Nanobody design against a DUF3383 family protein

The target is a DUF3383 family protein from Morganellaceae.

Target sequence: SNPLDMSVHANEQWLKAYIAQQWFSVLLSTRGVPANKDGEARALMVIAGAVTKALDNGTILAGKTITEVQKLAIADASGDDLAWHDVQDKGYWYNAQIIESTGESGLPEYVMKYVLIYGKGDWVRKVEGSHNLV

Starting nanobody, numbered sequentially rather than by an antibody scheme: QVQLVETGGGLVQAGGSLRLSCATSGFTLSNYLSGWYRQAPGKERELVASIASNGITLYADSVKGRFTISRDNAKNTISLEMNSLKPDDTAVYYCNIINVWSPGDENWGQGTQVTVSS

In silico complex, binder last:
């Protein structure tokens, strides 16, 4: 690998950590997040804020030409055949959802699940995670 | 543990056909963009056919119309049907996940040799 490869991995780890930190801050300030559209809106706001930071510090770059195989990979990860346009033109595509998870006690548990796809140099990157609502 | 095993190669005359198969274990192949690569001596490894999790396929121009990739989710396999073979198709063929997110980190198997004689 070359120094660019190490930088790409470090940026990805930073982005995941930043999103986790910001989500935790929301949980503290609201004493949890509801499992509804309000909760999804909060999740999307967290991801949007992380994207703003990443654009500002160069972690995400717009204008990368997306190869045909990259278009297929983006479609698979996003569930949206047109998401590669956003990655090319804006530098990113993301989504966040509140989904039901299997609870150990038989009670329903909900998690926030996100996917962020972005461009950096010659690379297309993906960051994803799941976080509790409480 | 993830394993990929390529089979079906051999010696064939120009104009002939072969069917390659790729068996996987340790993951569910249908969840991934995957495909077939080939590498001739002294050449870079190249992607020749791919299939997305939703079934959409993509082919290199050099093999379009002659090669067909398919997937059997029940058997957790992908196959490459190669028709109208040319000497230029001589190479070691490999299957793998197409990992756009971490290129260069893939672990390659032994592959299967395809030799096309005139």

Every structure and binding effect described here is computed, not measured.

Round 1 tests Tyr32Trp with Leu58Ile, and the predicted result is a large loss of binding relative to the reference, the best design so far and here the starting one. Binder Tyr32 in CDR1 has no stable target contact, while Leu58 in CDR2 rests against Glu68 and Leu72 on a target helix. The variant cannot be placed reliably on the target, so neither mutation can be singled out. Both are dropped.

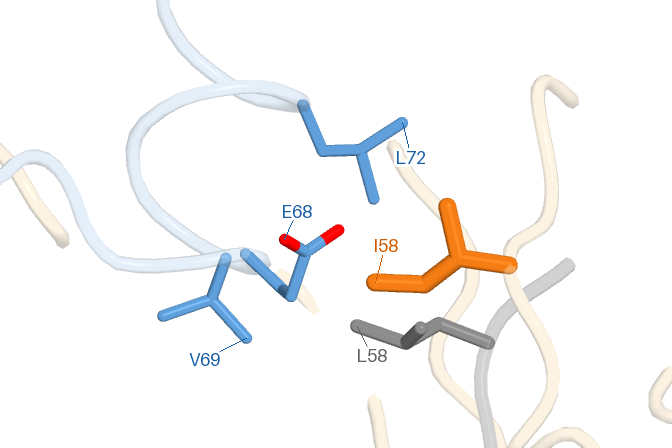
Leu58Ile beside target Glu68, Val69 and Leu72, with the old side chain gray, the new one orange and target residues blue. Throughout, dashed lines are the polar contacts of just the one model drawn; the text counts only contacts that most of the models share.

In round 2, Ile98Val gives a binder predicted to be tighter than the reference. Binder Ile98 in CDR3 only grazes target Val69, and the shorter valine has no lasting contact. Elsewhere, binder Leu33 takes over from framework Leu47 against Val69, and binder Asn54 gains hydrogen bonds to target Asp76. Trimming the side chain may let the nanobody settle differently on the helix. This variant becomes the reference.

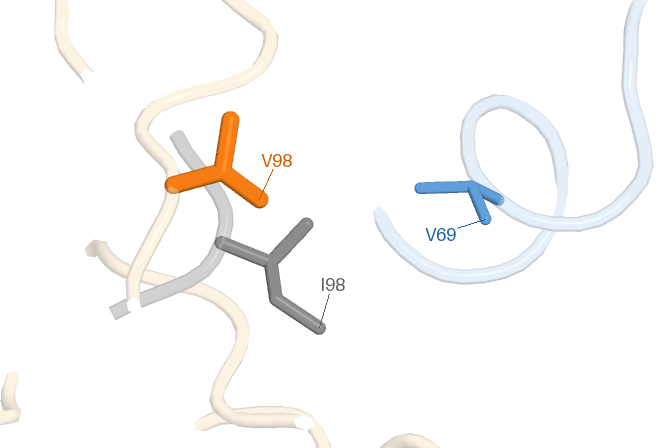
Ile98Val beside target Val69.

In round 3, the modelled effect of Leu33Phe with Ile56Arg on binding is strongly detrimental. At binder position 33 in CDR1, phenylalanine keeps target Leu72 and Ala73 but loses Val69. In CDR2, Arg56 keeps target Leu72 and forms a salt bridge with Asp81, but gives up isoleucine's packing against Ala75 and Asp76. Binder Ala52 and the Asn54 backbone also let go of Asp76. Either larger side chain could be spoiling the close fit, and neither is kept.

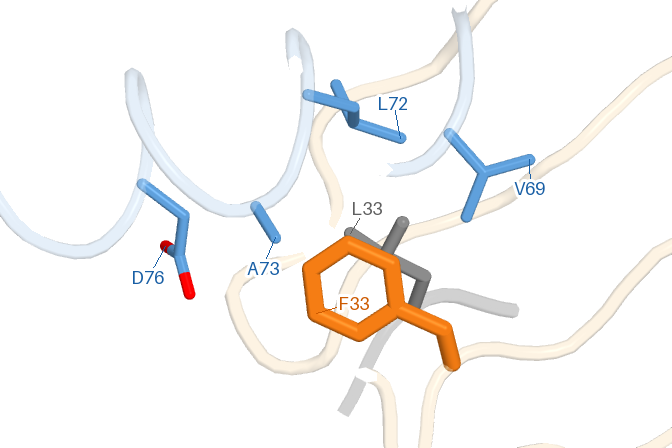
Leu33Phe beside target Val69, Leu72, Ala73 and Asp76.

When Val100Tyr is introduced in round 4, the complex is predicted to be much weaker. Binder Val100 in CDR3 sits against target Gln70 and Ala73. Tyrosine retains both and adds a hydrogen bond to Gln70, but binder Leu33 loses target Val69 and Ala73, and binder Asn54 loses a hydrogen bond to target Asp76. The ring probably pushes other parts of the binder off the helix. Valine stays.

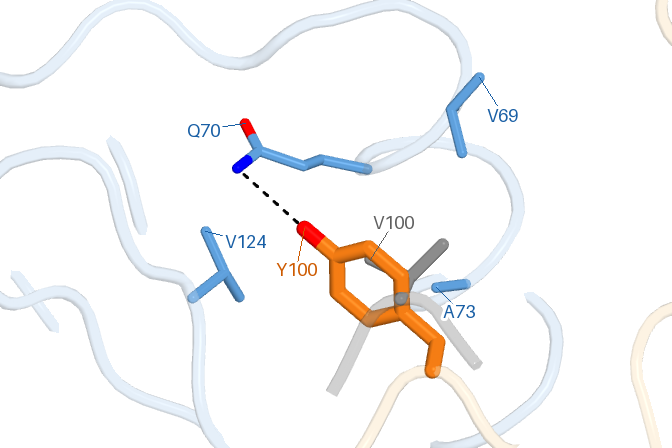
Val100Tyr beside target Val69, Gln70, Ala73 and Val124.

Round 5 examines Ser53Lys, and the computed result is a loss of binding relative to the reference. Binder Ser53 in CDR2 hydrogen-bonds to target Asp76. Lysine lies against that residue without forming a salt bridge, despite the opposite charges. Binder Leu33 also loses target Val69, and binder Ile56 loses target Ala75, suggesting that the long side chain disturbs nearby packing. The mutation is dropped.

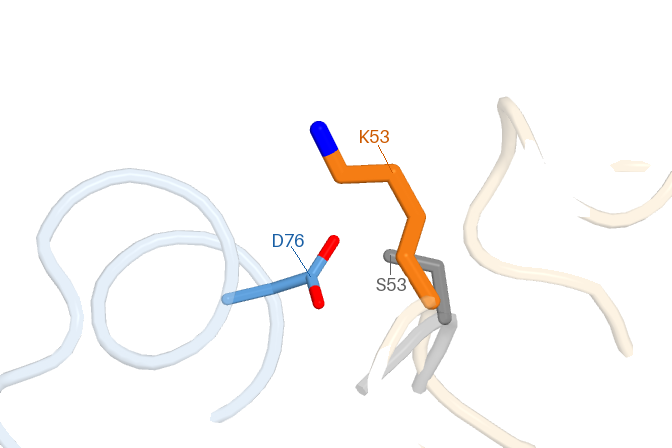
Ser53Lys beside target Asp76.

Round 6 brings Ser53His, and the binder is expected to be tighter than the reference. Serine's hydrogen bond to target Asp76 disappears, and histidine only brushes that residue. The bond therefore seems dispensable, although the contacts do not explain the gain. His53 joins Val98 in the reference.

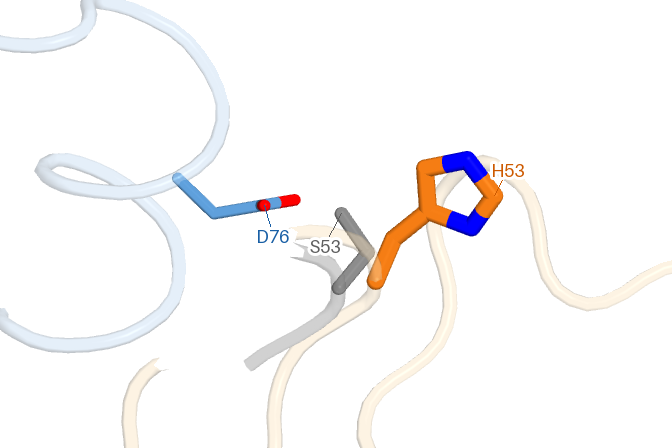
Ser53His beside target Asp76.

In round 7, the predicted effect of Asn31Ser with Asn54Gly on binding is roughly neutral. Binder position 31 in CDR1 loses its hydrogen bond to target Lys126. In CDR2, glycine gives up asparagine's side-chain contacts with target Asp76 but keeps the backbone hydrogen bond, which may be the part that matters most. The reference is unchanged.

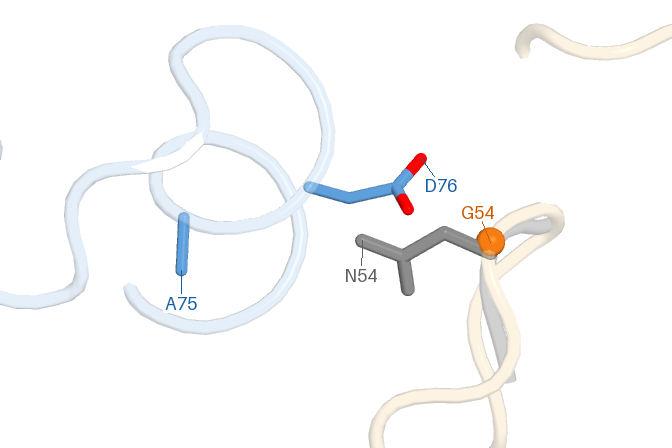
Asn54Gly beside target Ala75 and Asp76.

When Thr57Met and Pro103His are introduced in round 8, the modelled complex is much weaker. Binder position 57 in CDR2 loses a glancing contact with target Leu72, and its neighbour Ile56 loses target Asp76. In CDR3, His103 lies against Trp123 on a target strand, as proline does. Losing proline's rigidity or disturbing CDR2 could be responsible, but the pair does not separate these causes. Both mutations are dropped.

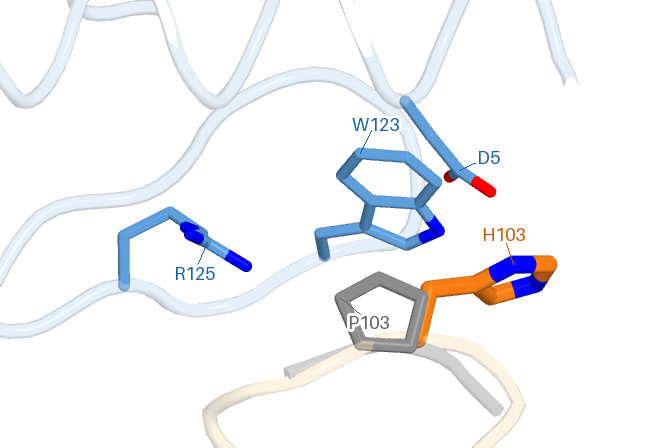
Pro103His beside target Asp5, Trp123 and Arg125.

Round 9 tests His53Pro, and predicted binding is about level with the reference. Proline rests against target Asp76, which the binder's histidine scarcely reaches. Two quite different rings thus appear acceptable here, and closer contact brings no evident benefit. His53 stays.

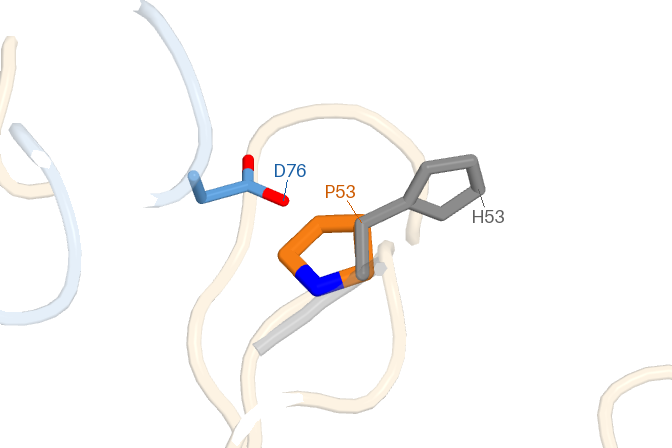
His53Pro beside target Asp76.

In round 10, Thr28Ile with Asn54Arg gives a binder computed to be tighter than the reference. Binder position 28 in CDR1 has no stable target contact before or after. Arg54 keeps the backbone hydrogen bond and packing with target Asp76, and bonds to that residue's backbone in place of asparagine's side-chain bond. A positive charge plausibly suits this acidic spot, although neither mutation is tested alone. Both enter the reference.

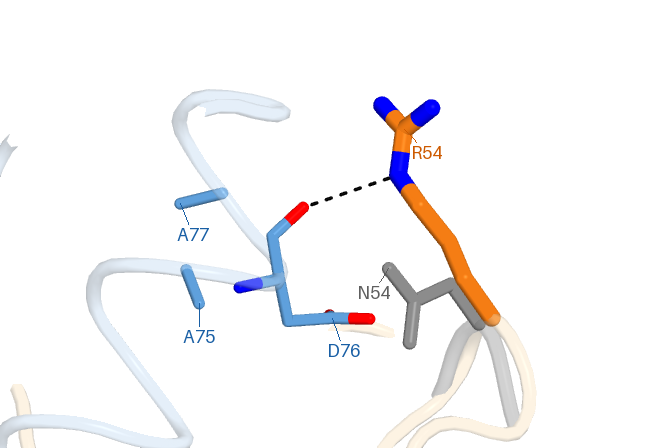
Asn54Arg beside target Ala75, Asp76 and Ala77.

In round 11, the modelled effect of Leu58His with Pro103Glu on binding is detrimental. Binder His58 keeps target Glu68 and Leu72 but loses leucine's contact with Val69. Binder Glu103 still meets target Trp123, but brings a negative charge close to target Asp5. Reduced hydrophobic packing and charge repulsion may both contribute. Neither mutation is kept.

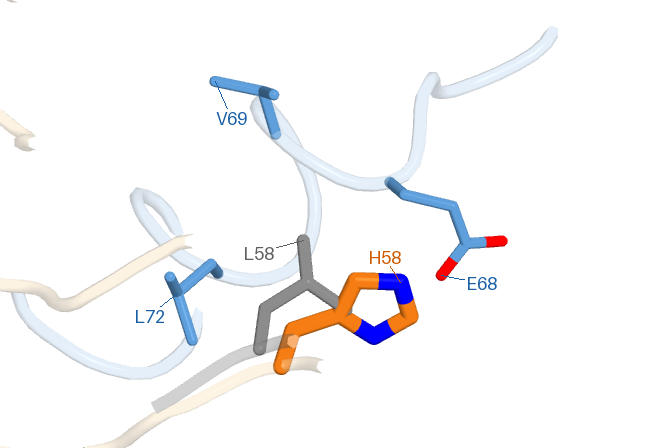
Leu58His beside target Glu68, Val69 and Leu72.

When Ala52Val and Leu58Asn are introduced in round 12, the complex is predicted to be far weaker. In the reference, binder Ala52 in CDR2 fits against target Leu72 and Asp76, while binder Leu58 covers target Glu68, Val69 and Leu72. The variant has no dependable bound arrangement, so crowding at 52 and a polar amide at 58 are only possible causes. The reference stands.

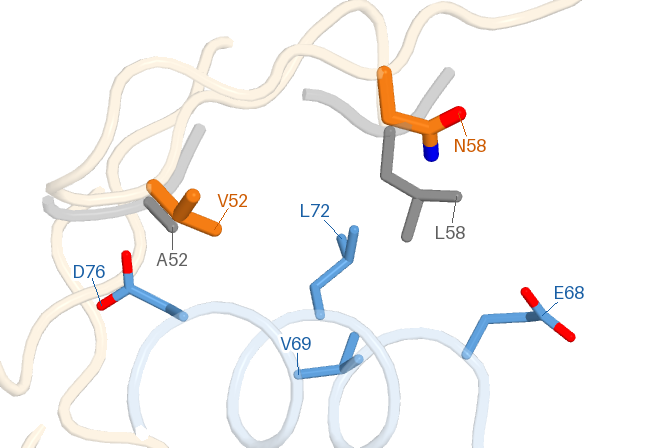
Ala52Val and Leu58Asn beside target Glu68, Val69, Leu72 and Asp76.

Round 13 examines Leu58Ser alone, and the computed result is a loss of binding relative to the reference. The binder's serine still touches target Leu72 but no longer reaches Glu68 or Val69. This isolates position 58 and suggests that it needs leucine's reach and hydrophobic surface to cover this stretch of helix. Leucine stays.

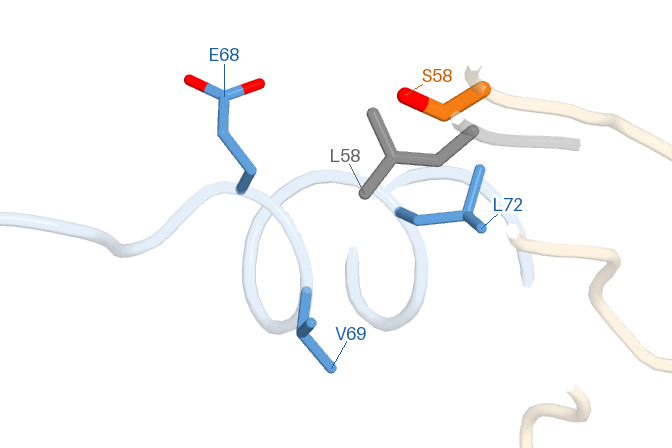
Leu58Ser beside target Glu68, Val69 and Leu72.

Round 14 brings Trp101Gln with Pro103Phe, and the binder is expected to be far looser than the reference. Binder Trp101 in CDR3 spans Ala73, Ile74 and Ala77 on the target helix and Ile117, Val124, Arg125 and Lys126 on the strands, with a backbone hydrogen bond to Arg125. Binder Pro103 adds contact with target Trp123. The variant's placement is too uncertain to read contacts from. Losing the broad indole ring is a likely cause, though the proline replacement may share the blame. Both are dropped.

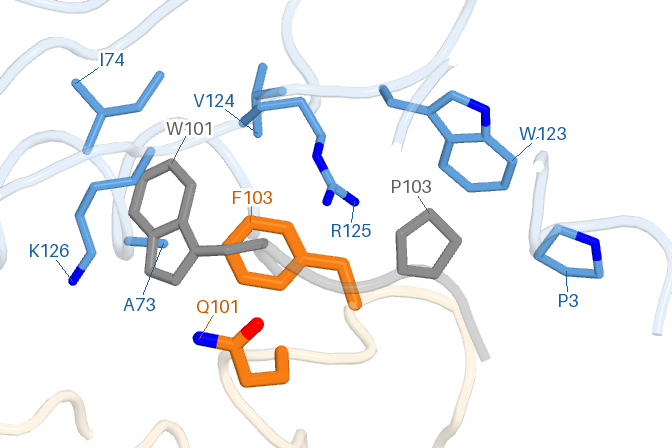
Trp101Gln and Pro103Phe, laid onto the reference's pose, with target residues including Ala73, Ile74, Trp123 and Arg125.

In round 15, the predicted effect of Ser102Asp on binding is about neutral. Binder Ser102 in CDR3 only skims target Arg125, and aspartate skims both Arg125 and His9 without forming a salt bridge. The side chain seems too peripheral for its charge to help. Serine stays.

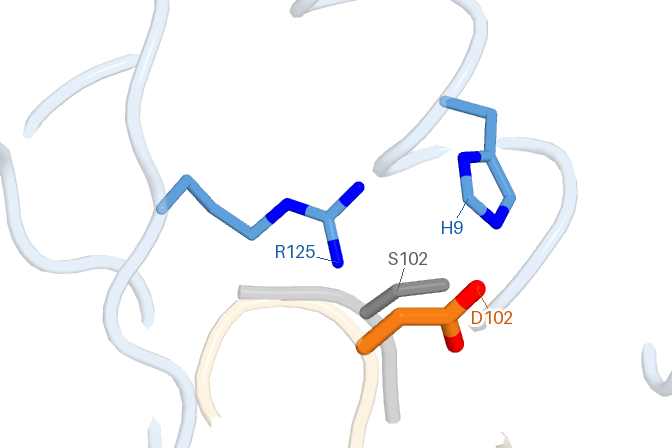
Ser102Asp beside target His9 and Arg125.

When Ile51Val and Ala52Ser are introduced in round 16, the modelled complex is about as tight as the reference. Binder position 51 in CDR2 grazes target Leu72 with either side chain. Ser52 keeps alanine's contacts with target Leu72 and Asp76 and adds a hydrogen bond to Asp76, while binder Leu58 loses Leu72. The new bond and the lost packing may offset each other. Neither mutation is carried forward.

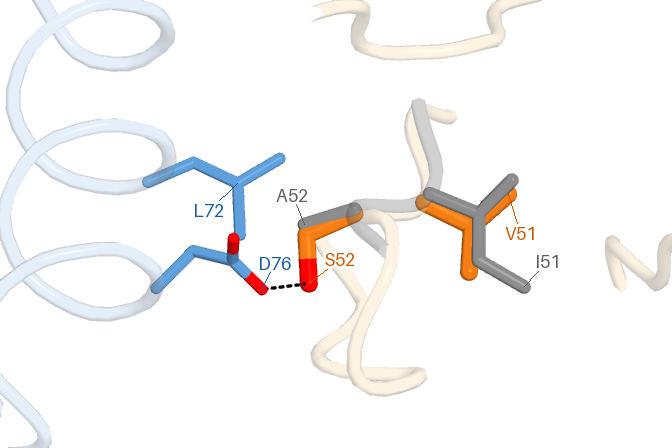
Ala52Ser and Ile51Val beside target Leu72 and Asp76.

The best design overall is the reference from round 10, carrying Thr28Ile, Ser53His, Asn54Arg and Ile98Val. It is predicted to bind far better than the starting nanobody, and its interface is modelled with confidence.

Final sequence: QVQLVETGGGLVQAGGSLRLSCATSGFILSNYLSGWYRQAPGKERELVASIAHRGITLYADSVKGRFTISRDNAKNTISLEMNSLKPDDTAVYYCNIVNVWSPGDENWGQGTQVTVSS

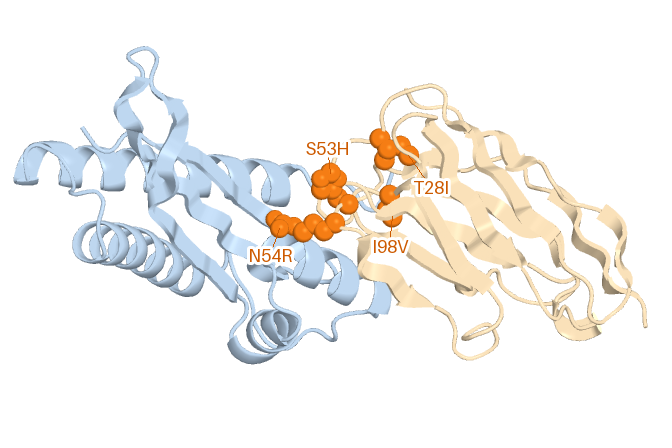
The whole final complex, with the target pale blue, the binder pale orange and side chains that differ from the start as orange spheres.

The predictions favor a binder that covers the target helix from Glu68 to Ala77 with compact aliphatic side chains, here Leu33, Ile56, Leu58 and Val100. Single mutations support leucine at 58 and valine at 100, while the evidence for 33 and 56 comes from a pair. They also favor retaining binder Trp101 between the helix and the strands and binder Pro103 against target Trp123, again on paired evidence.

Around target Asp76, the favored binder has a small residue at 52, histidine or proline at 53, and a backbone hydrogen bond from 54, where arginine does well in company with Ile28. Valine is preferred to isoleucine at 98. The predictions argue against lysine at 53, tyrosine at 100 and serine at 58, and less directly against extra bulk at 33, 52 or 56 and a negative charge near target Asp5. An added hydrogen bond or salt bridge brings no predicted gain in the variants that give up packing on the helix to make it.